Designing a minibinder against a CT398-like coiled-coil hairpin

The most distinctive residue of this site was an arginine, its long, charged side chain standing at one end of a helical face of valines, isoleucines and leucine bordered by lysines. The target was a CT398-like coiled coil hairpin domain-containing protein from Coriobacteriia, possibly just one domain of it, and the binder was a 79-residue minibinder. All structures and binding outcomes here were computed predictions, and none was measured in an assay.

Target sequence: MRIDSDVLATLLHMQELDVQVIRTNKQLEDMPERKVILDAMARRRAVEQKSEQVEALAEKAEAKLARITEEDDGLAEKAHRVQAEIDEVKGDFRSVEARTKELSGIQKRREALEEDMRAADAELGKINAVRNQVKAILAKIDESEQAAKSVFVDKGGKLKQHIAGLQKQRADLAADVPADVLKLYERTSGATGGVPLALLSEDRCGACRTPIDHGRIVDMRTQGNVGTCPNCGRMLVLKAD

Starting binder: GRTKLSARVQRRIRRLFGPYLSDEDIEALLTTKNPELAKLFIEVYIEATIQYMKENGDFDEEIIDELYDLKEDVFEELE

Backbone model:
């Protein structure tokens, strides 16, 4: 086909802008901060689920300790009343003996409860250790996430603005290209990963480097200044001297 | 007190958590009698170790795999 030299220069400029957009998009996609942010969000969710389980265990342990403490307090009051009854009774050996046996039973139960209180308190102490680790992990995850978000917003925003500027320049250039030529360029761009033009150099495609039969090159030149690479399908600039 | 965990699993716990967690934290895990709490210790300690590895630039996928293998072994022994 024949393409005016000014139009061909415009297409080459559009291709340069398209290549810069691809490179800048790759920089944006490859930002390490993106992975850090996504990983932090996932890990926060997992740790928060563990935190819920820790809090459930803490509630159970606190409730158990409260029940044991309440029973012991009640036995302390009962022991006080039984002792007062012993002090009140004069010369009644049977009544004193019965009250003394009751007091001994209360003290024995209280000793068992004191052991249970120590065990429950020790368990709650271990639950609190896990709770403190959960808090520390979440704080560290938050610090990492915020640092990465700050860099991502600043650097990523600059990359996005650069892409928008390149795309605006590309759109302005495209407005000067005949519709049939532009349609061929865009179709070829989609098929070639955004690089639709190649220069013929020493009977080779300048993009894929495939040798092109000389007879085919001569035939294409009879049709105009732009042909098609038989290997990659790019628009092949056939410039003669 | 003594944990149900085998001596081999206890040595792996000390080896994998020791670089990042205190001896006191590790002993809290090894002395807990409540299996549900022990399972939570393991899960939380793995996440803590991974976070500290990342902060120190020590991230190693083989160590991560060892941590999750340890979790499975601990959960089996606590059944």

In the starting model, the binder's third helix supplied most of the interface. Its Leu37, Leu40, Phe41, Val44 and Ala48 lay along the target's nonpolar strip, which included Leu57, Ile127, Val130, Val134 and Ile137. Farther along, binder Glu47 and Gln51 met the arginine, target Arg43. From the second helix, binder Asp25 and Thr31 hydrogen-bonded to target Gln133 and Lys126, respectively. This design was the first lead.

1. Owing to T32N, the predicted complex weakened sharply. Binder Thr32 sat in a loop and only grazed target Lys126, and with asparagine there the binder could not be placed reliably. So faint a contact did not explain the loss, though exchanging a branched side chain for asparagine may have altered the loop's shape.

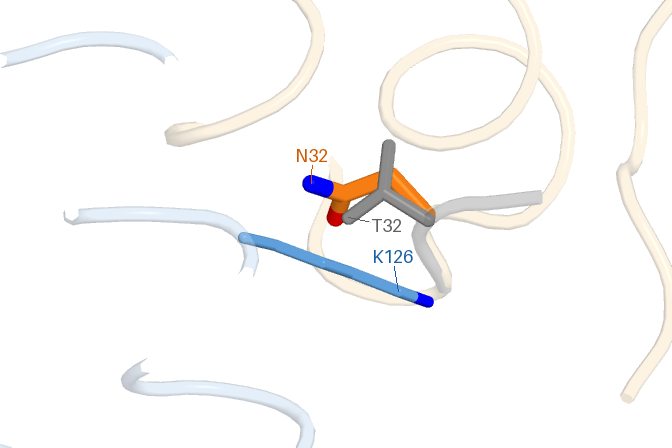
T32N near target Lys126, with the old side chain in gray, the new one in orange and target residues in blue. Dashes in these pictures mark polar contacts in a single prediction; the description keeps to bonds found in a majority of the models.

2. The predicted affinity conferred by F41M exceeded that of the current lead. On the third helix, methionine packed against target Lys126 and Val130 just as phenylalanine had, while binder Lys54 lost its salt bridge to target Asp39. With the partners at position 41 unchanged, a flexible chain presumably fitted them better than a rigid ring. This variant became the lead.

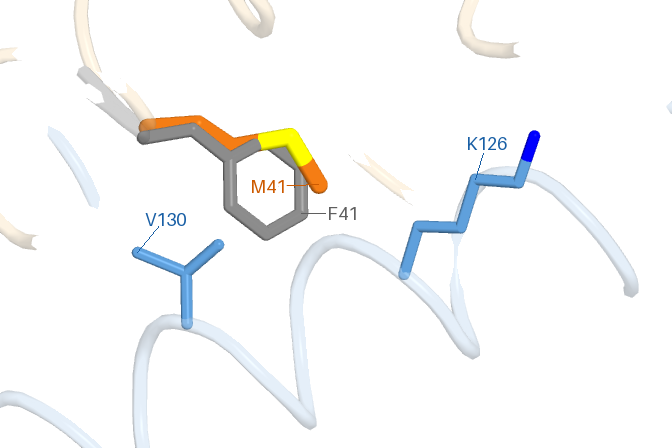
F41M beside target Lys126 and Val130.

3. L37Y against the current lead gave the lead a large advantage in modelled binding. Binder Leu37, early in the third helix, rested on target Leu57 and Ile127. Tyrosine kept both and reached target Glu123, but binder Asn34 lost its hydrogen bond to that glutamate, and binder Gln51 stopped packing on target Arg43. The ring may have been too bulky for the spot.

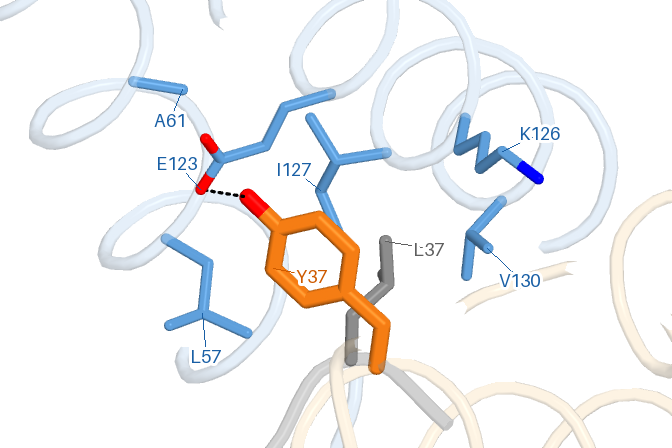
L37Y among target Leu57, Glu123 and Ile127.

4. For E55L, the prediction was essentially no change from the current lead, which stayed in place. At the far end of the third helix, leucine lay against target Lys140 as glutamate had, suggesting that the charge was dispensable. Elsewhere, binder Ala28 and Gln51 gained packing on target Lys126 and Ile137, respectively, while some contact with target Arg43 was lost.

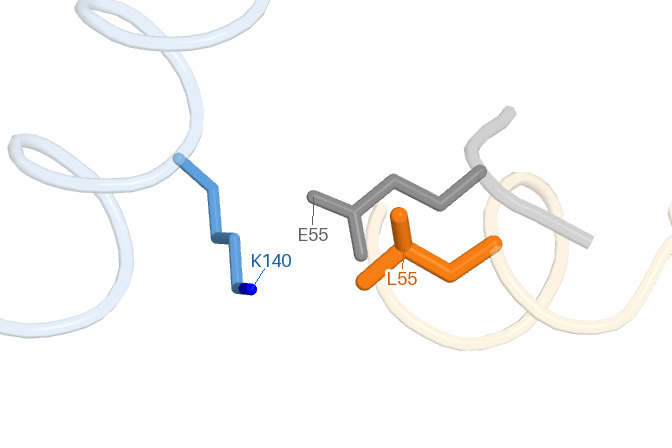
E55L next to target Lys140.

5. With L21D/E36Y/Q51H, the modelled complex became much weaker. In a binder loop, Asp21 hydrogen-bonded to target Gln133, which leucine had only brushed. On the third helix, Tyr36 gave up the glutamate's contact with target Leu57, while His51 kept the glutamine's contacts with target Arg43 and Lys140 and added Ile141. Binder Met41 and Glu55 also came off target Lys126 and Lys140, respectively. The new contacts evidently did not compensate, but no single mutation could be blamed.

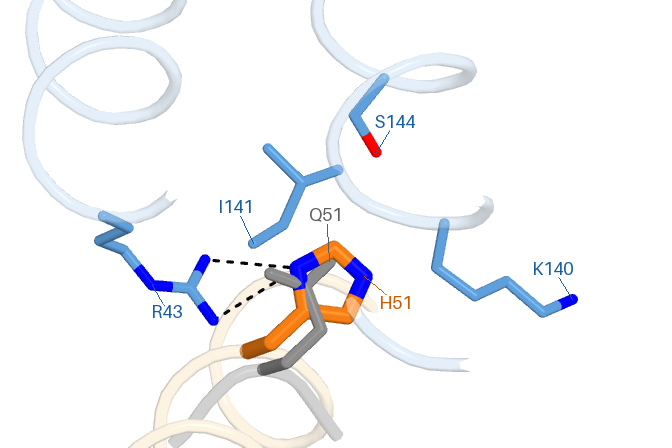
Q51H with target Arg43, Lys140 and Ile141.

6. E55Y was expected to confer about the same affinity as the current lead and was not kept. Tyrosine made only glancing contact with target Lys140, where glutamate had packed. As with leucine, binder Gln51 picked up target Ile137 and some contact with target Arg43 went. Position 55 appeared to contribute little.

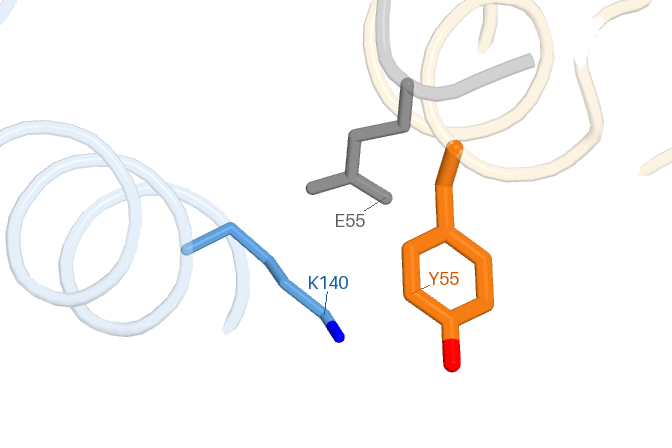
E55Y near target Lys140.

7. Between A28I/L37F/L40Y and the current lead, predicted binding favored the lead by far. Binder Ala28, on the second helix, had skimmed target Lys126, Leu37 had covered target Leu57 and Ile127, and Leu40 had nestled against target Lys50, Gln53 and Val54. No dependable pose emerged for the variant. All three side chains grew, so crowding was plausible, though their effects could not be separated.

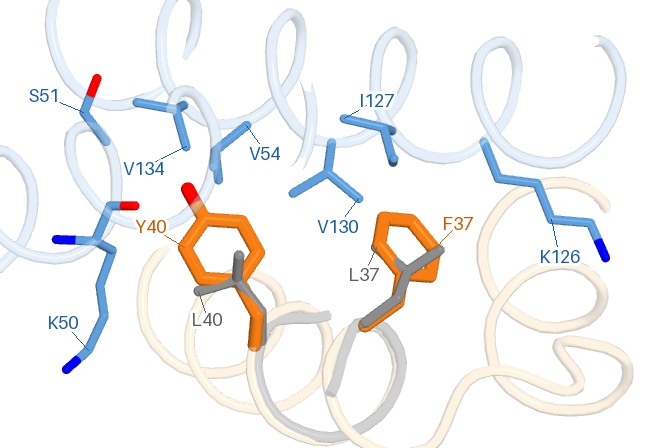
L37F/L40Y with target Lys50, Val54, Ile127 and Val130, the variant laid onto the earlier design's pose.

8. A28V/Y45W/Q51K came out as a major regression in computed binding. Binder Ala28 and Tyr45 had been marginal contacts, near target Lys126 and Gln133 respectively, whereas Gln51 had hydrogen-bonded to target Arg43 and packed on it and Lys140. The variant's placement was uncertain. A lysine between those positive residues could have been repelled, but the two bulkier replacements might also have mattered.

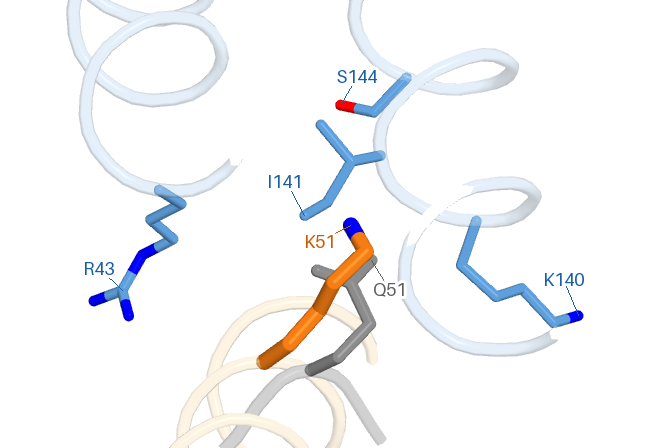
Q51K with target Arg43 and Lys140.

9. L37S/V44K/K54H left the predicted complex far weaker, with no trustworthy pose. Serine removed most of the side chain that had covered target Leu57 and Ile127. Lysine put a charge where binder Val44, midway along the third helix, had met target Val130 and Val134. Both changes probably hurt the nonpolar core, outweighing any relief from removing binder Lys54's positive charge near target Arg43.

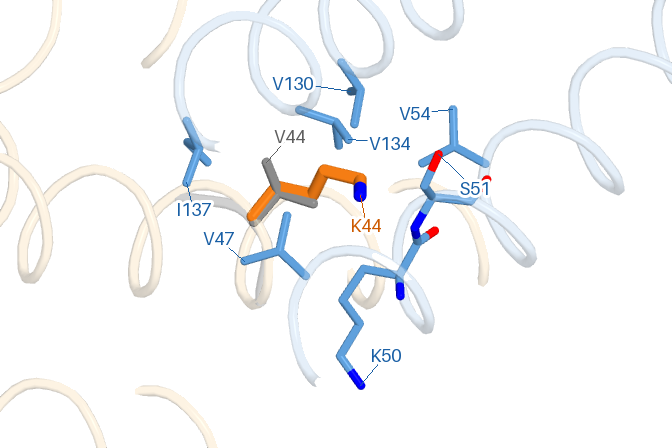
V44K facing target Val130 and Val134, the variant laid onto the earlier design's pose.

10. The computed affinity with Q51Y roughly equalled that of the current lead, so glutamine stayed. Tyrosine abandoned target Arg43 but still packed on target Lys140 and hydrogen-bonded to its backbone. Binder Thr32 replaced Asn34 as a hydrogen-bond partner of target Glu123, Ala28 gained target Lys126, and Leu40 lost target Lys50. The bond from position 51 to the arginine thus seemed replaceable.

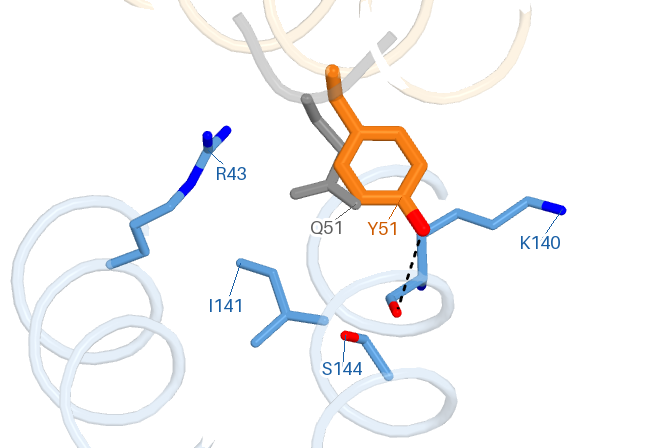
Q51Y with target Arg43 and Lys140.

11. L37I versus the current lead went to the lead in predicted binding. Isoleucine kept target Ile127 but traded Leu57 for Glu123, and a new salt bridge from binder Glu55 to target Lys140 did not make up the difference. Branching closer to the backbone probably cost it the reach across to Leu57. Together with L37Y, this suggested that shape mattered here as well as hydrophobicity.

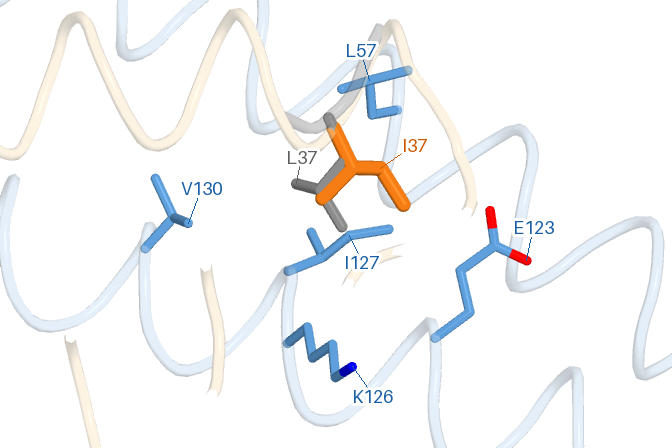
L37I with target Leu57, Glu123 and Ile127.

12. E36Y alone brought no real change in modelled binding and was not carried forward. Tyrosine retained the glutamate's packing on target Leu57 and added a hydrogen bond to target Gln53, while binder Glu47 and Gln51 lost some contact with target Arg43. The drop in variant 5 therefore probably came from its other mutations or from the combination.

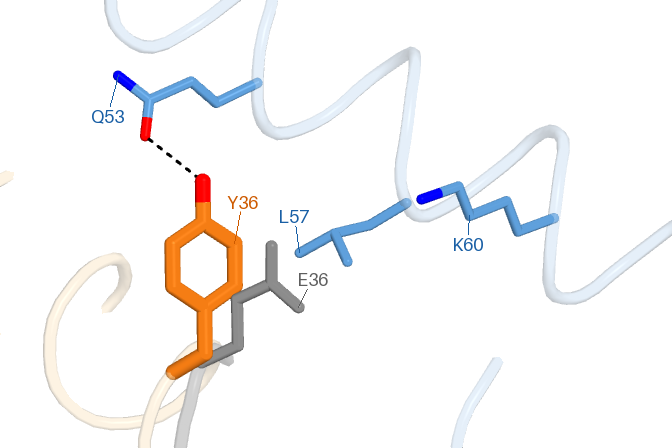
E36Y beside target Gln53 and Leu57.

13. On introducing L21I/L37Y/A48G, the predicted complex weakened. The binder took a different pose, with Tyr37 on target Val153 instead of Leu57 and Ile127. Binder Ile21 left target Gln133 to graze target Met41, and Gly48 only skirted target Leu38, Met41 and Arg45, whereas alanine had packed on Ile137. Tyrosine had already fared poorly alone, and glycine may have compounded that by removing a methyl contact and loosening the helix.

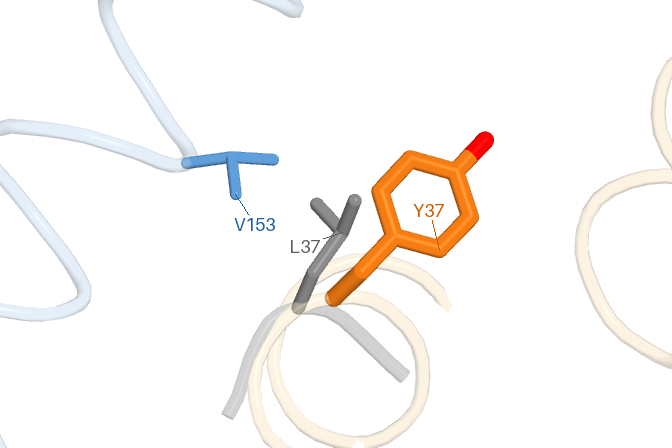
L37Y near target Val153, the old binder laid onto the new pose.

14. The expected affinity of E36F/E47K/A48D trailed far behind that of the current lead. In a changed pose, binder Phe36 lay on target Leu28, Phe152, Gly156 and Lys160, away from Leu57. Binder Lys47 merely brushed target Leu38, where glutamate had salt-bridged Arg43 and packed on Val47. Binder Asp48 met target Met41 and paired with Arg45. A positive charge facing Arg43 and a negative one facing Ile137 could each have disfavored the original site.

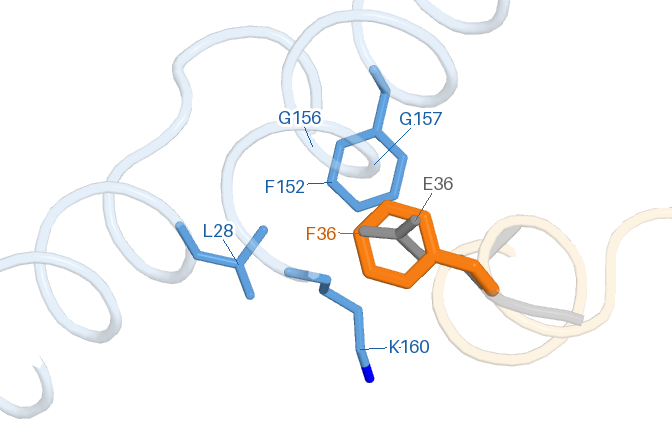
E36F among target Leu28, Phe152, Gly156 and Lys160, the old binder laid onto the new pose.

15. A48M/F59I/E77L against the current lead gave the variant the advantage in predicted binding, and it became the lead. Binder Met48 kept alanine's contact with target Ile137 and extended to Gln133. Binder positions 59, in a loop, and 77, on the fourth helix, had no consistent target contact before or after. Binder Ala28 gained packing on target Lys126, Thr32 a hydrogen bond to target Glu123, and Glu55 a salt bridge to target Lys140, while some contact with target Leu57 and Arg43 was lost. Methionine's reach was a plausible cause, but it was never tested alone, and the other mutations might have acted through the fold.

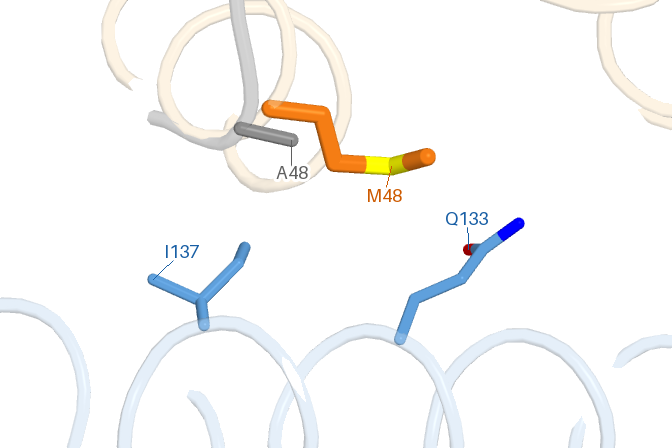
A48M against target Gln133 and Ile137.

The best design overall carried F41M/A48M/F59I/E77L. It was predicted to bind far better than the start, with a confidently modelled interface.

Final binder: GRTKLSARVQRRIRRLFGPYLSDEDIEALLTTKNPELAKLMIEVYIEMTIQYMKENGDIDEEIIDELYDLKEDVFELLE

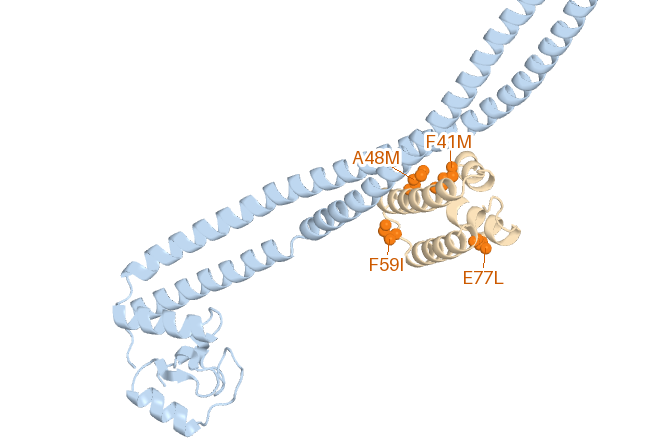
The whole final complex, with the target in pale blue, the binder in pale orange and the side chains that differ from the start as orange spheres.

For this target, the predictions favored a helix presenting well-fitted, nonaromatic hydrophobic side chains. That meant binder Leu37 on target Leu57 and Ile127, Leu40 around target Val54, Met41 on target Lys126 and Val130, Val44 on target Val130 and Val134, and Met48 on target Gln133 and Ile137. Single mutations supported the choices at 37 and 41, while the others rested on contacts and combined changes.

Around that core, the favored design kept binder Glu47 paired with target Arg43, Asp25 and Thr31 hydrogen-bonded to target Gln133 and Lys126 respectively, and threonine at loop position 32. Binder positions 36, 51 and 55 each accepted tyrosine without predicted gain. The predictions argued against tyrosine or isoleucine at 37 and asparagine at 32. More tentatively, they disfavored a ring at 40, glycine at 48, charges at 44 or 48, and lysine at 47 or 51, close to the target's arginine.